# Side-chain requirements of a minibinder against a DUF4258 protein

The target is a DUF4258 domain-containing protein from Rhodospirillales: MRLSVPAARKIIRQAAADTARVSFTLHALRRMRQRKITRRQVMQCLQQGVITEEPAPDRHGNWACRVERLVAGDPTSVAVVIEGDGSLIVITAFAGSDNVPLR

The starting design is a helical minibinder of 78 residues: SLRMAIQRVLDNIWVAVYRGDREGHVRQVALLKRLLREAGRDAEGVEEWFNTLWEIFEEKGEEAGDDYFQEVKRRIMQ

Backbone model:
Amino acid sequence: MRLSVPAARKIIRQAAADTARVSFTLHALRRMRQRKITRRQVMQCLQQGVITEEPAPDRHGNWACRVERLVAGDPTSVAVVIEGDGSLIVITAFAGSDNVPLR
Amino acid sequence: SLRMAIQRVLDNIWVAVYRGDREGHVRQVALLKRLLREAGRDAEGVEEWFNTLWEIFEEKGEEAGDDYFQEVKRRIMQ
């Protein structure tokens, strides 16, 4: 059985309303620190963003997808997995606002 | 910008390794090599670095993989 985009969107929104249900990998925390992406930005993306990669099973038995919130002044992309109990693990985050001009 | 594109592809390589997505990993590494060449950078050895990342992740887990990934990323982004 596949997890549909609408079903994943609902699960992610519900889980993101409760910070206890969202955890972050070491990589995600390092990425966020390096790029000055806040947990608030990530949670807003999870709550309000759109799924841009169809949910797919990962090697850990979870549903992997990507949520993006592309608005002026706060573009965020979050790679997340949905665990069997509906909890979320944030794998990484990327923000267009961390764009640094080349010399 | 080209720098932002390189950073996005590096992140996508990590995600592919985390997910166990070999096809995605191969695709993103190929894209990284093209972007590096476009930036006037040497792309030799990049494929080997990210094959090594895959092996470390599988043998030693996420934290060891991320430590290695951060070192490779530092070299690439210099």

The target site centres on strands bearing Ala64, Arg66, Ala79, Ile91, Thr92 and Phe94. Around them lie an arginine-rich helical face running from His27 to Arg35, a loop containing Arg59 and His60, and a C-terminal tail that includes Asp98. The binder meets this site mainly through its first helix.

All structures and binding outcomes here are computational estimates, and none has been measured. Each candidate is built on the current lead, the best design up to that point, and compared with it. Replacements are always in the binder.

## The ends of the first helix

The first candidate changes Ser1 to Lys and Glu62 to Asp. Ser1 hydrogen-bonds to target Asn99, while Glu62, in the fourth helix, rests against target Thr25. The pair is predicted to weaken binding. Neither new residue keeps a stable contact, and binder Arg8 loses its salt bridge to target Glu68, but these losses do not clearly identify a cause.

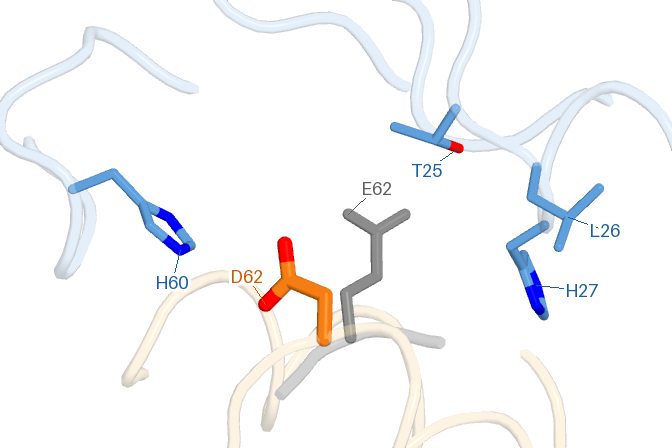
Glu62 to Asp near target Thr25, Leu26 and His27, with the old side chain in gray, the new one in orange and target residues in blue. Only one of the repeated predictions is pictured each time, with dashes for its possible hydrogen bonds; some don't hold up in repeat predictions, and the text doesn't count them.

The next candidate combines Ser1 to Gln with Arg8 to Phe. Arg8, in the first helix, lies against target Phe94 and pairs with target Glu68, close to the like-charged target Arg66. Predicted binding is essentially unchanged, and the starting design stays. Gln1 makes no lasting contact, while Phe8 still touches target Phe94. Shedding a repulsion may offset the lost salt bridge.

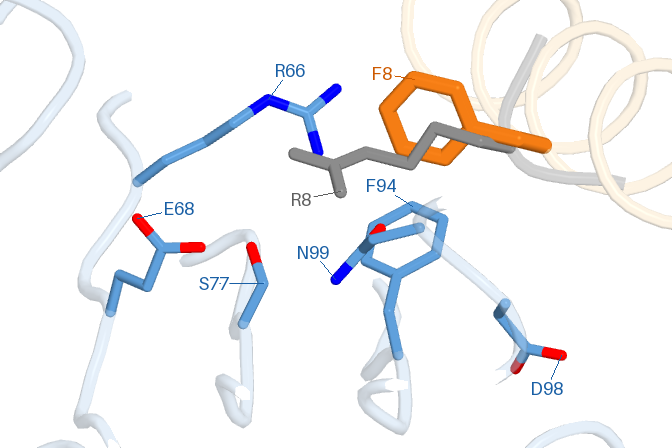
Arg8 to Phe, with target Arg66, Glu68 and Phe94.

Ser1 to Ala is then paired with Val17 to Ile, where a backbone hydrogen bond reaches target Arg59. This candidate is predicted to bind about as well as the current lead and is set aside. Ile17 preserves the bond, which needs no particular binder side chain. The bond from Ser1 disappears again, suggesting that it contributes little.

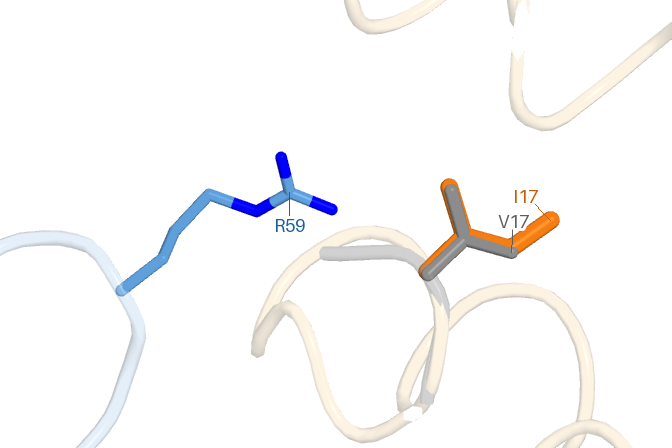
Val17 to Ile beside target Arg59.

Arg19 to Val comes with Glu62 to Ser. Arg19, at the end of the first helix, forms a salt bridge with target Glu53, lies against target Asp58 and Ala64, and bonds backbone to backbone with target Arg59. Together the replacements are predicted to boost binding, and both enter the current lead. Val19 keeps these contacts except the salt bridge, while Ser62 lets go of target Thr25. A compact nonpolar side chain may suit this spot better than a flexible charged one, though Ser62 could also contribute.

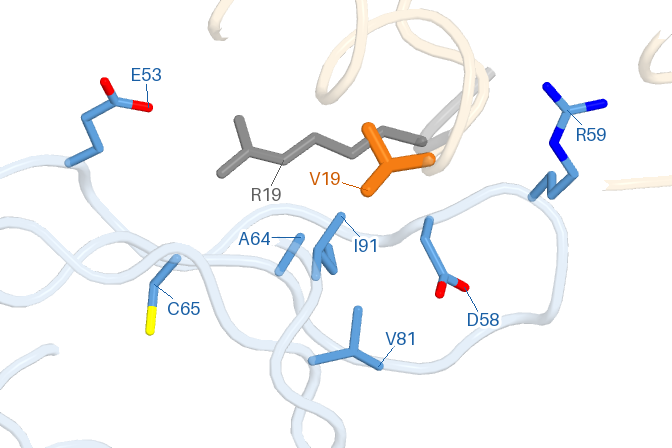
Arg19 to Val, with target Glu53, Asp58, Arg59 and Ala64.

Val19 to His follows, alongside Leu31 to Arg in the second helix, where the leucine touches target Pro101. The prediction is for worse binding. His19 adds a hydrogen bond to target Asp58 and binder Arg31 adds one to the backbone of target Pro101, but binder Val15 loses contact with target Ala79, and binder Tyr18 with target Thr25. The bulkier histidine may disturb how the helix sits.

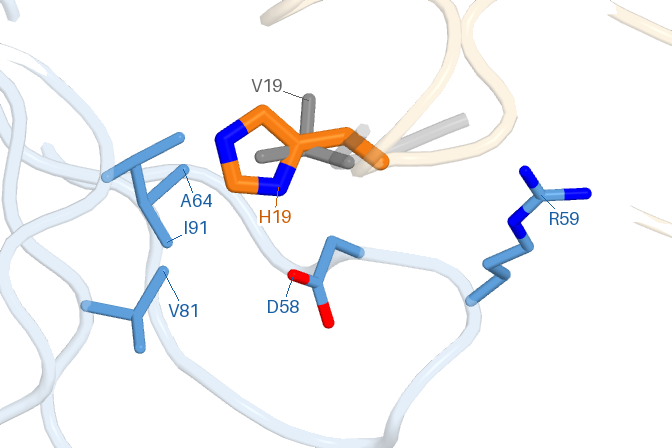
Val19 to His, with target Asp58, Arg59 and Ala64.

## The central strands and the arginine-rich face

In the middle of the first helix, a candidate changes Asp11 to Ser and Asn12 to Glu. Asp11 pairs with target Arg31 and hydrogen-bonds to target Thr92, and Asn12 hydrogen-bonds to target Arg66. The combination is predicted to strengthen binding and becomes the current lead. Ser11 hydrogen-bonds to both former partners and touches target Phe94, while Glu12 forms a salt bridge with target Arg66. Moving the negative charge plausibly gives it a better partner and leaves a small, more easily buried group against the strands.

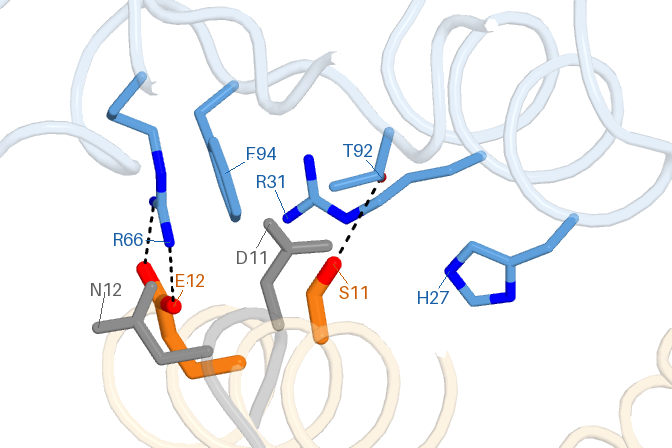
Asp11 to Ser and Asn12 to Glu, with target Arg31, Arg66, Thr92 and Phe94.

The fourth helix receives Glu63 to Ile and Lys73 to Glu. Glu63 lies against target Leu26, and Lys73 hydrogen-bonds to target Gln34. This pair is predicted to diminish binding. Ile63 keeps the leucine contact and Glu73 gains a salt bridge to target Arg31, yet binder Ser11 and Tyr18 lose contact with target Arg31 and His60, respectively. The new bridge may draw the arginine away from the first helix.

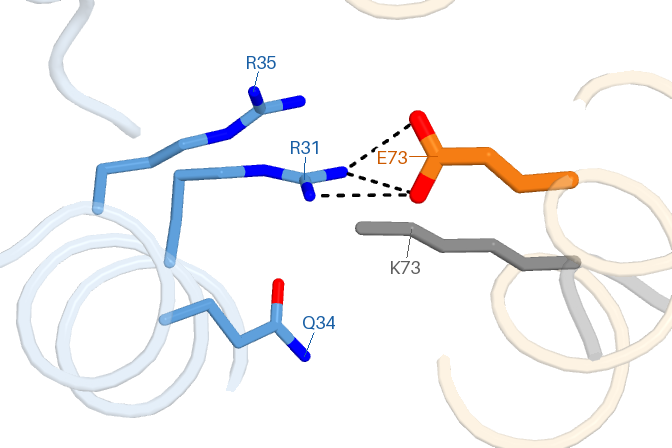
Lys73 to Glu, with target Arg31, Gln34 and Arg35.

Met4 to Arg is combined with Trp14 to Tyr, both in the first helix. Met4 rests on target Arg35 and Trp14 on target His27. The candidate is predicted to bind better, so both replacements are carried forward. Tyr14 touches target Ile91 as well as His27, binder Val15 also reaches target Ile91, and binder Ser11 gains a hydrogen bond to target His27. Arg4 stays against target Arg35 despite their like charges. The smaller ring at position 14 may let the helix settle closer.

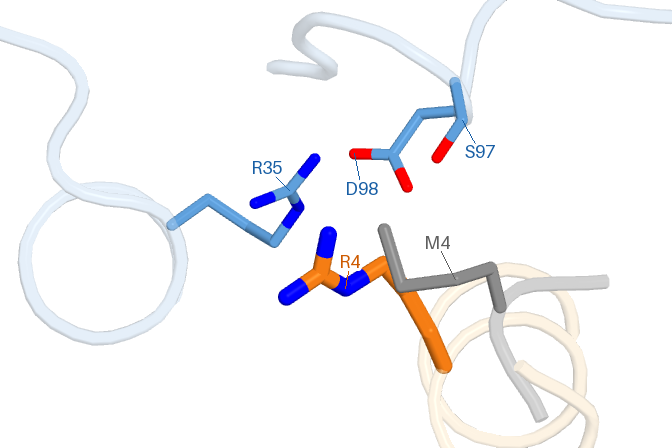
Met4 to Arg, with target Arg35, Ser97 and Asp98.

The reversal Arg4 to Met comes with Gln7 to Asp, whose glutamine only grazes target Arg31 and Gln34. Predicted binding holds level, leaving the current lead in place. Met4 again rests on target Arg35. Asp7 gains a salt bridge to target Arg31 and a hydrogen bond to target Gln34, but approaches the negative target Asp98, so its effects may cancel. The result hints that Tyr14 matters more than Arg4.

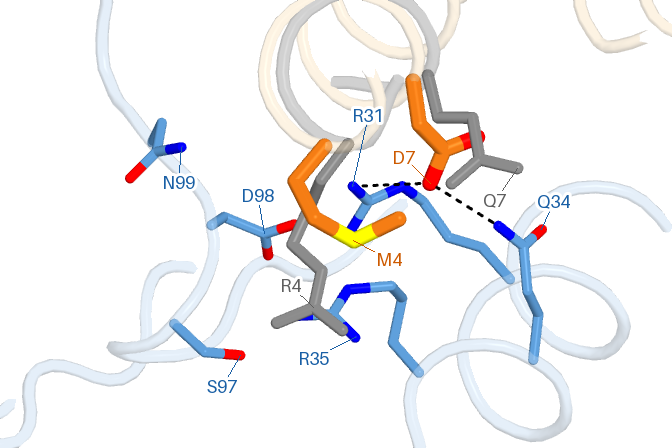
Arg4 to Met and Gln7 to Asp, with target Arg31, Gln34, Arg35 and Asp98.

Another candidate takes Ser11 to Asp and Tyr14 to Phe. Ser11 now hydrogen-bonds to target His27 and Thr92, and Tyr14 lies against target His27 and Ile91. Binding is predicted to weaken. Phe14 keeps the ring's contacts, whereas Asp11 regains the salt bridge to target Arg31 and loses the bond to target Thr92. This fits a preference for a small neutral residue at position 11, although the missing tyrosine hydroxyl may also matter.

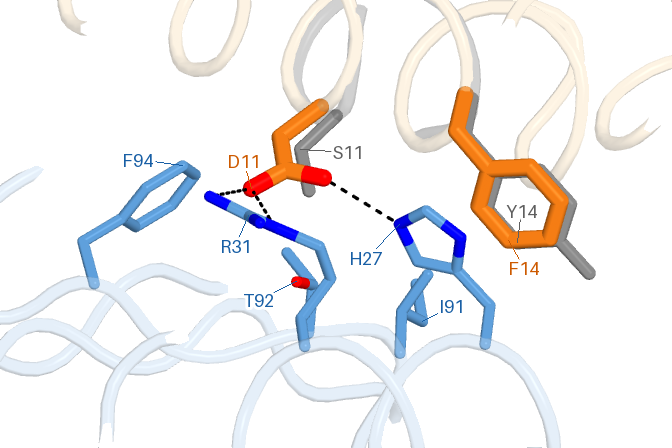
Ser11 to Asp and Tyr14 to Phe, with target His27, Arg31, Ile91 and Thr92.

## The nonpolar patch, the tail and the Arg59 loop

Val15 to Met and Tyr18 to Leu alter the first helix where it crosses the strands. Val15 sits against target Ala79, Ile91 and Thr92. Tyr18 touches target Thr25, His60 and Ile91, and makes a backbone hydrogen bond to target Arg59. The candidate is predicted to bind far worse, and the modelling finds no reliable arrangement for the complex. New contacts therefore cannot be assigned, but methionine may be too long here, or leucine too small to replace the ring.

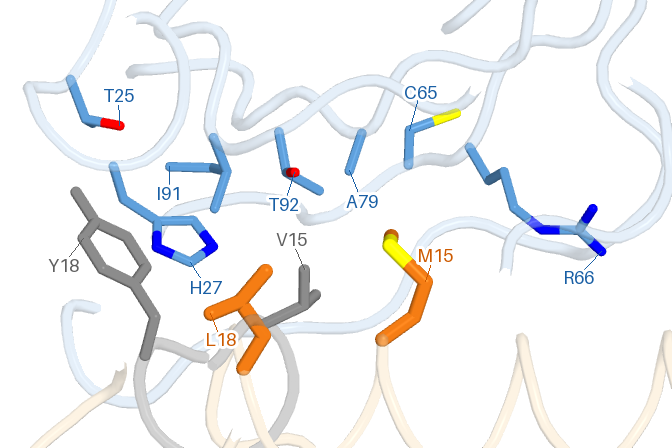
Val15 to Met and Tyr18 to Leu, with target Thr25, Ala79, Ile91 and Thr92.

Arg8 to Tyr is paired with Trp54 to Asp. Arg8 now lies along target Phe94, Asp98 and Leu102 and hydrogen-bonds to the backbone of the target's tail, while Trp54, in the third helix, only brushes target Arg59. The replacements are predicted to diminish binding. Tyr8 retains target Phe94 and Asp98 but loses the backbone bonds, and Asp54 forms a salt bridge with target Arg59. Since phenylalanine was tolerated at position 8 earlier, removing the large tryptophan may be the costlier change, perhaps through the binder's own fold.

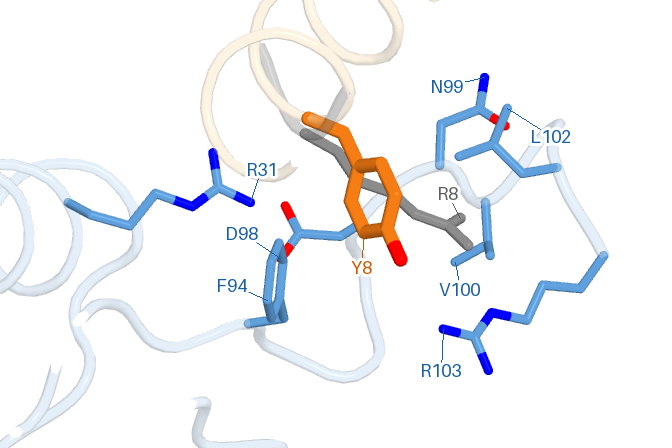
Arg8 to Tyr, with target Phe94, Asp98, Val100 and Leu102.

A conservative candidate changes Val15 to Ile and Val19 to Ile, over target Ala79 and Ala64, respectively. Worse binding is predicted. Both isoleucines keep the valines' contacts and Ile15 also reaches target Phe94, but binder Glu12 loses touch with target Phe94, and binder Tyr18 with target His60. Even one extra carbon at each position may crowd a close fit.

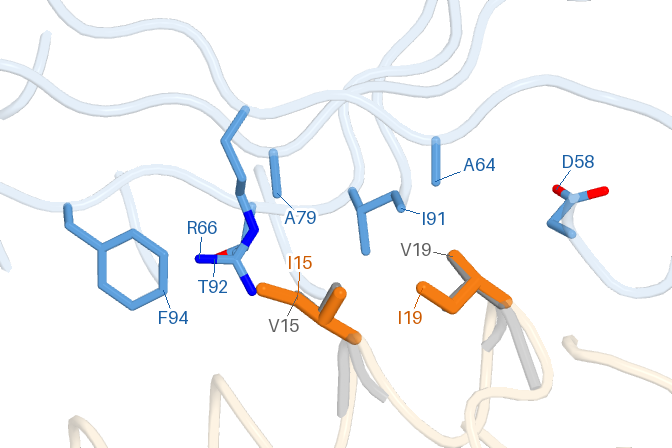
Val15 to Ile and Val19 to Ile, with target Ala64, Ala79, Ile91 and Phe94.

Val19 to Ala shortens the side chain lying against target Asp58 and Ala64. It is joined by Glu58 to Arg in the third helix, at the fringe of target Arg59. These changes are predicted to weaken binding greatly. Ala19 keeps the backbone bond but loses its side-chain contacts, probably leaving a gap. Binder Arg58 stays marginal, though its positive charge near target Arg59 may add to the cost.

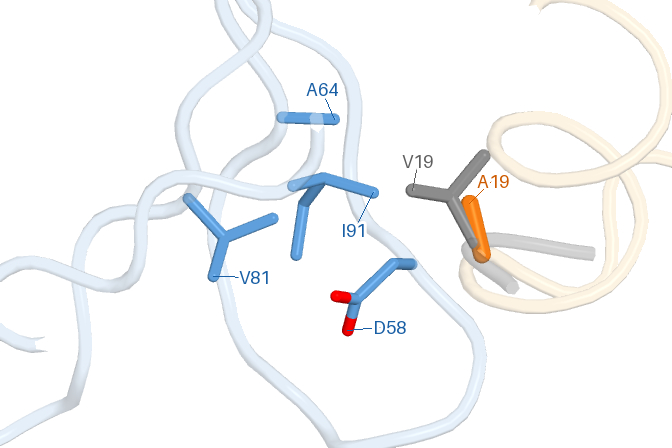
Val19 to Ala, with target Asp58, Ala64, Val81 and Ile91.

Arg4 to Pro and Arg8 to Lys replace the residues facing target Arg35 and the target's tail. Predicted binding scarcely moves, and the current lead is retained. Pro4 has no persistent partner, and Lys8 keeps target Phe94 and Asp98 without the backbone hydrogen bonds. Neither those bonds nor the contact at position 4 appears essential.

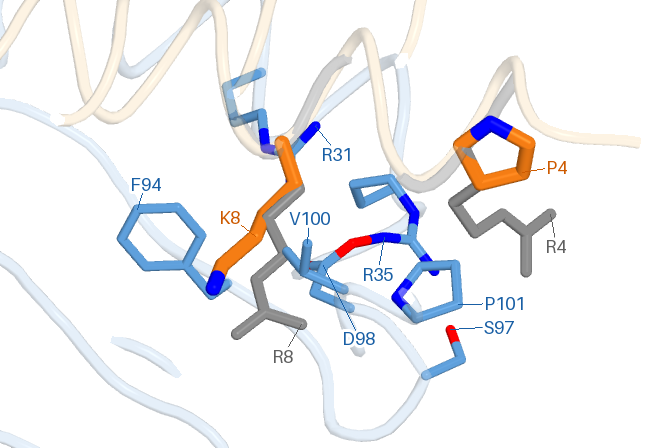
Arg4 to Pro and Arg8 to Lys, with target Arg35, Phe94 and Asp98.

Arg8 to Glu reverses the charge beside target Phe94 and Asp98, and Phe57 to Tyr alters a third-helix residue that skims target Arg59. The pair is predicted to bind much worse. Tyr57 remains peripheral, while Glu8 gains a salt bridge to target Arg31 but sits against target Asp98. Repulsion between the acids is a likely cause, given that lysine and phenylalanine were tolerated here.

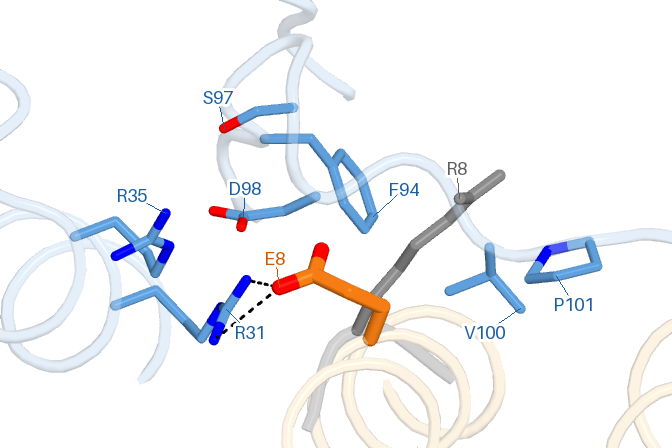
Arg8 to Glu, with target Arg31, Phe94 and Asp98.

Phe57 to Met is combined with Phe69 to His, a fourth-helix position resting on target His27. No appreciable change in binding is predicted, and neither replacement is kept. Met57 has no consistent contact and His69 only grazes target His27, suggesting that both phenylalanines are secondary at the interface.

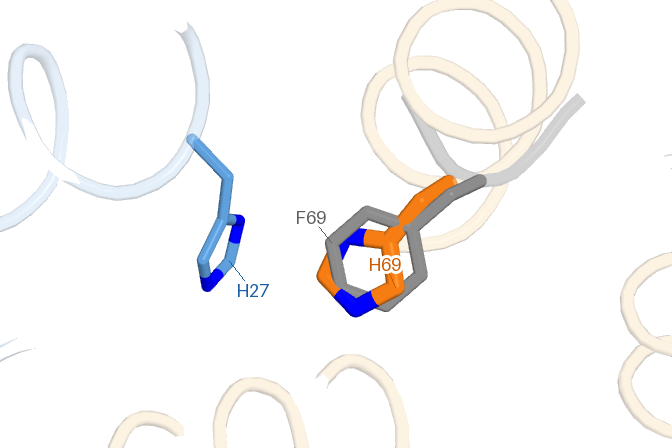
Phe69 to His beside target His27.

## The resulting interface

The best design overall carries Met4 to Arg, Asp11 to Ser, Asn12 to Glu, Trp14 to Tyr, Arg19 to Val and Glu62 to Ser. Its modelled interface is confident, and it is predicted to bind far better than the starting design.

Its sequence is: SLRRAIQRVLSEIYVAVYVGDREGHVRQVALLKRLLREAGRDAEGVEEWFNTLWEIFEEKGSEAGDDYFQEVKRRIMQ

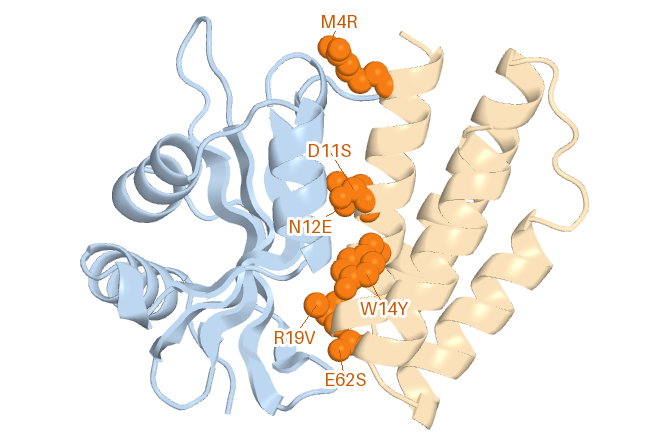
The final complex, with the target in pale blue, the binder in pale orange and side chains that differ from the start as orange spheres.

Because the replacements come in pairs, their individual roles remain inferences. The predictions favor an interface carried by binder positions 11 to 19. They point to a small neutral hydrogen-bonding residue at 11, facing target His27 and Thr92, and an acid at 12 to pair with target Arg66. Tyrosines at 14 and 18 meet target Ile91, and valines at 15 and 19 fit over target Ala79 and Ala64. Position 8 accepts a positive or aromatic side chain against target Phe94, while positions 1 and 4 are permissive.

The predictions disfavor an acid beside target Asp98, larger residues at 15 or 19, and alanine at 19, and they counsel caution in removing the rings at 18 and 54. Added salt bridges to target Arg31 or Arg59 bring no predicted gain in these candidates, so a close fit along the first helix takes priority.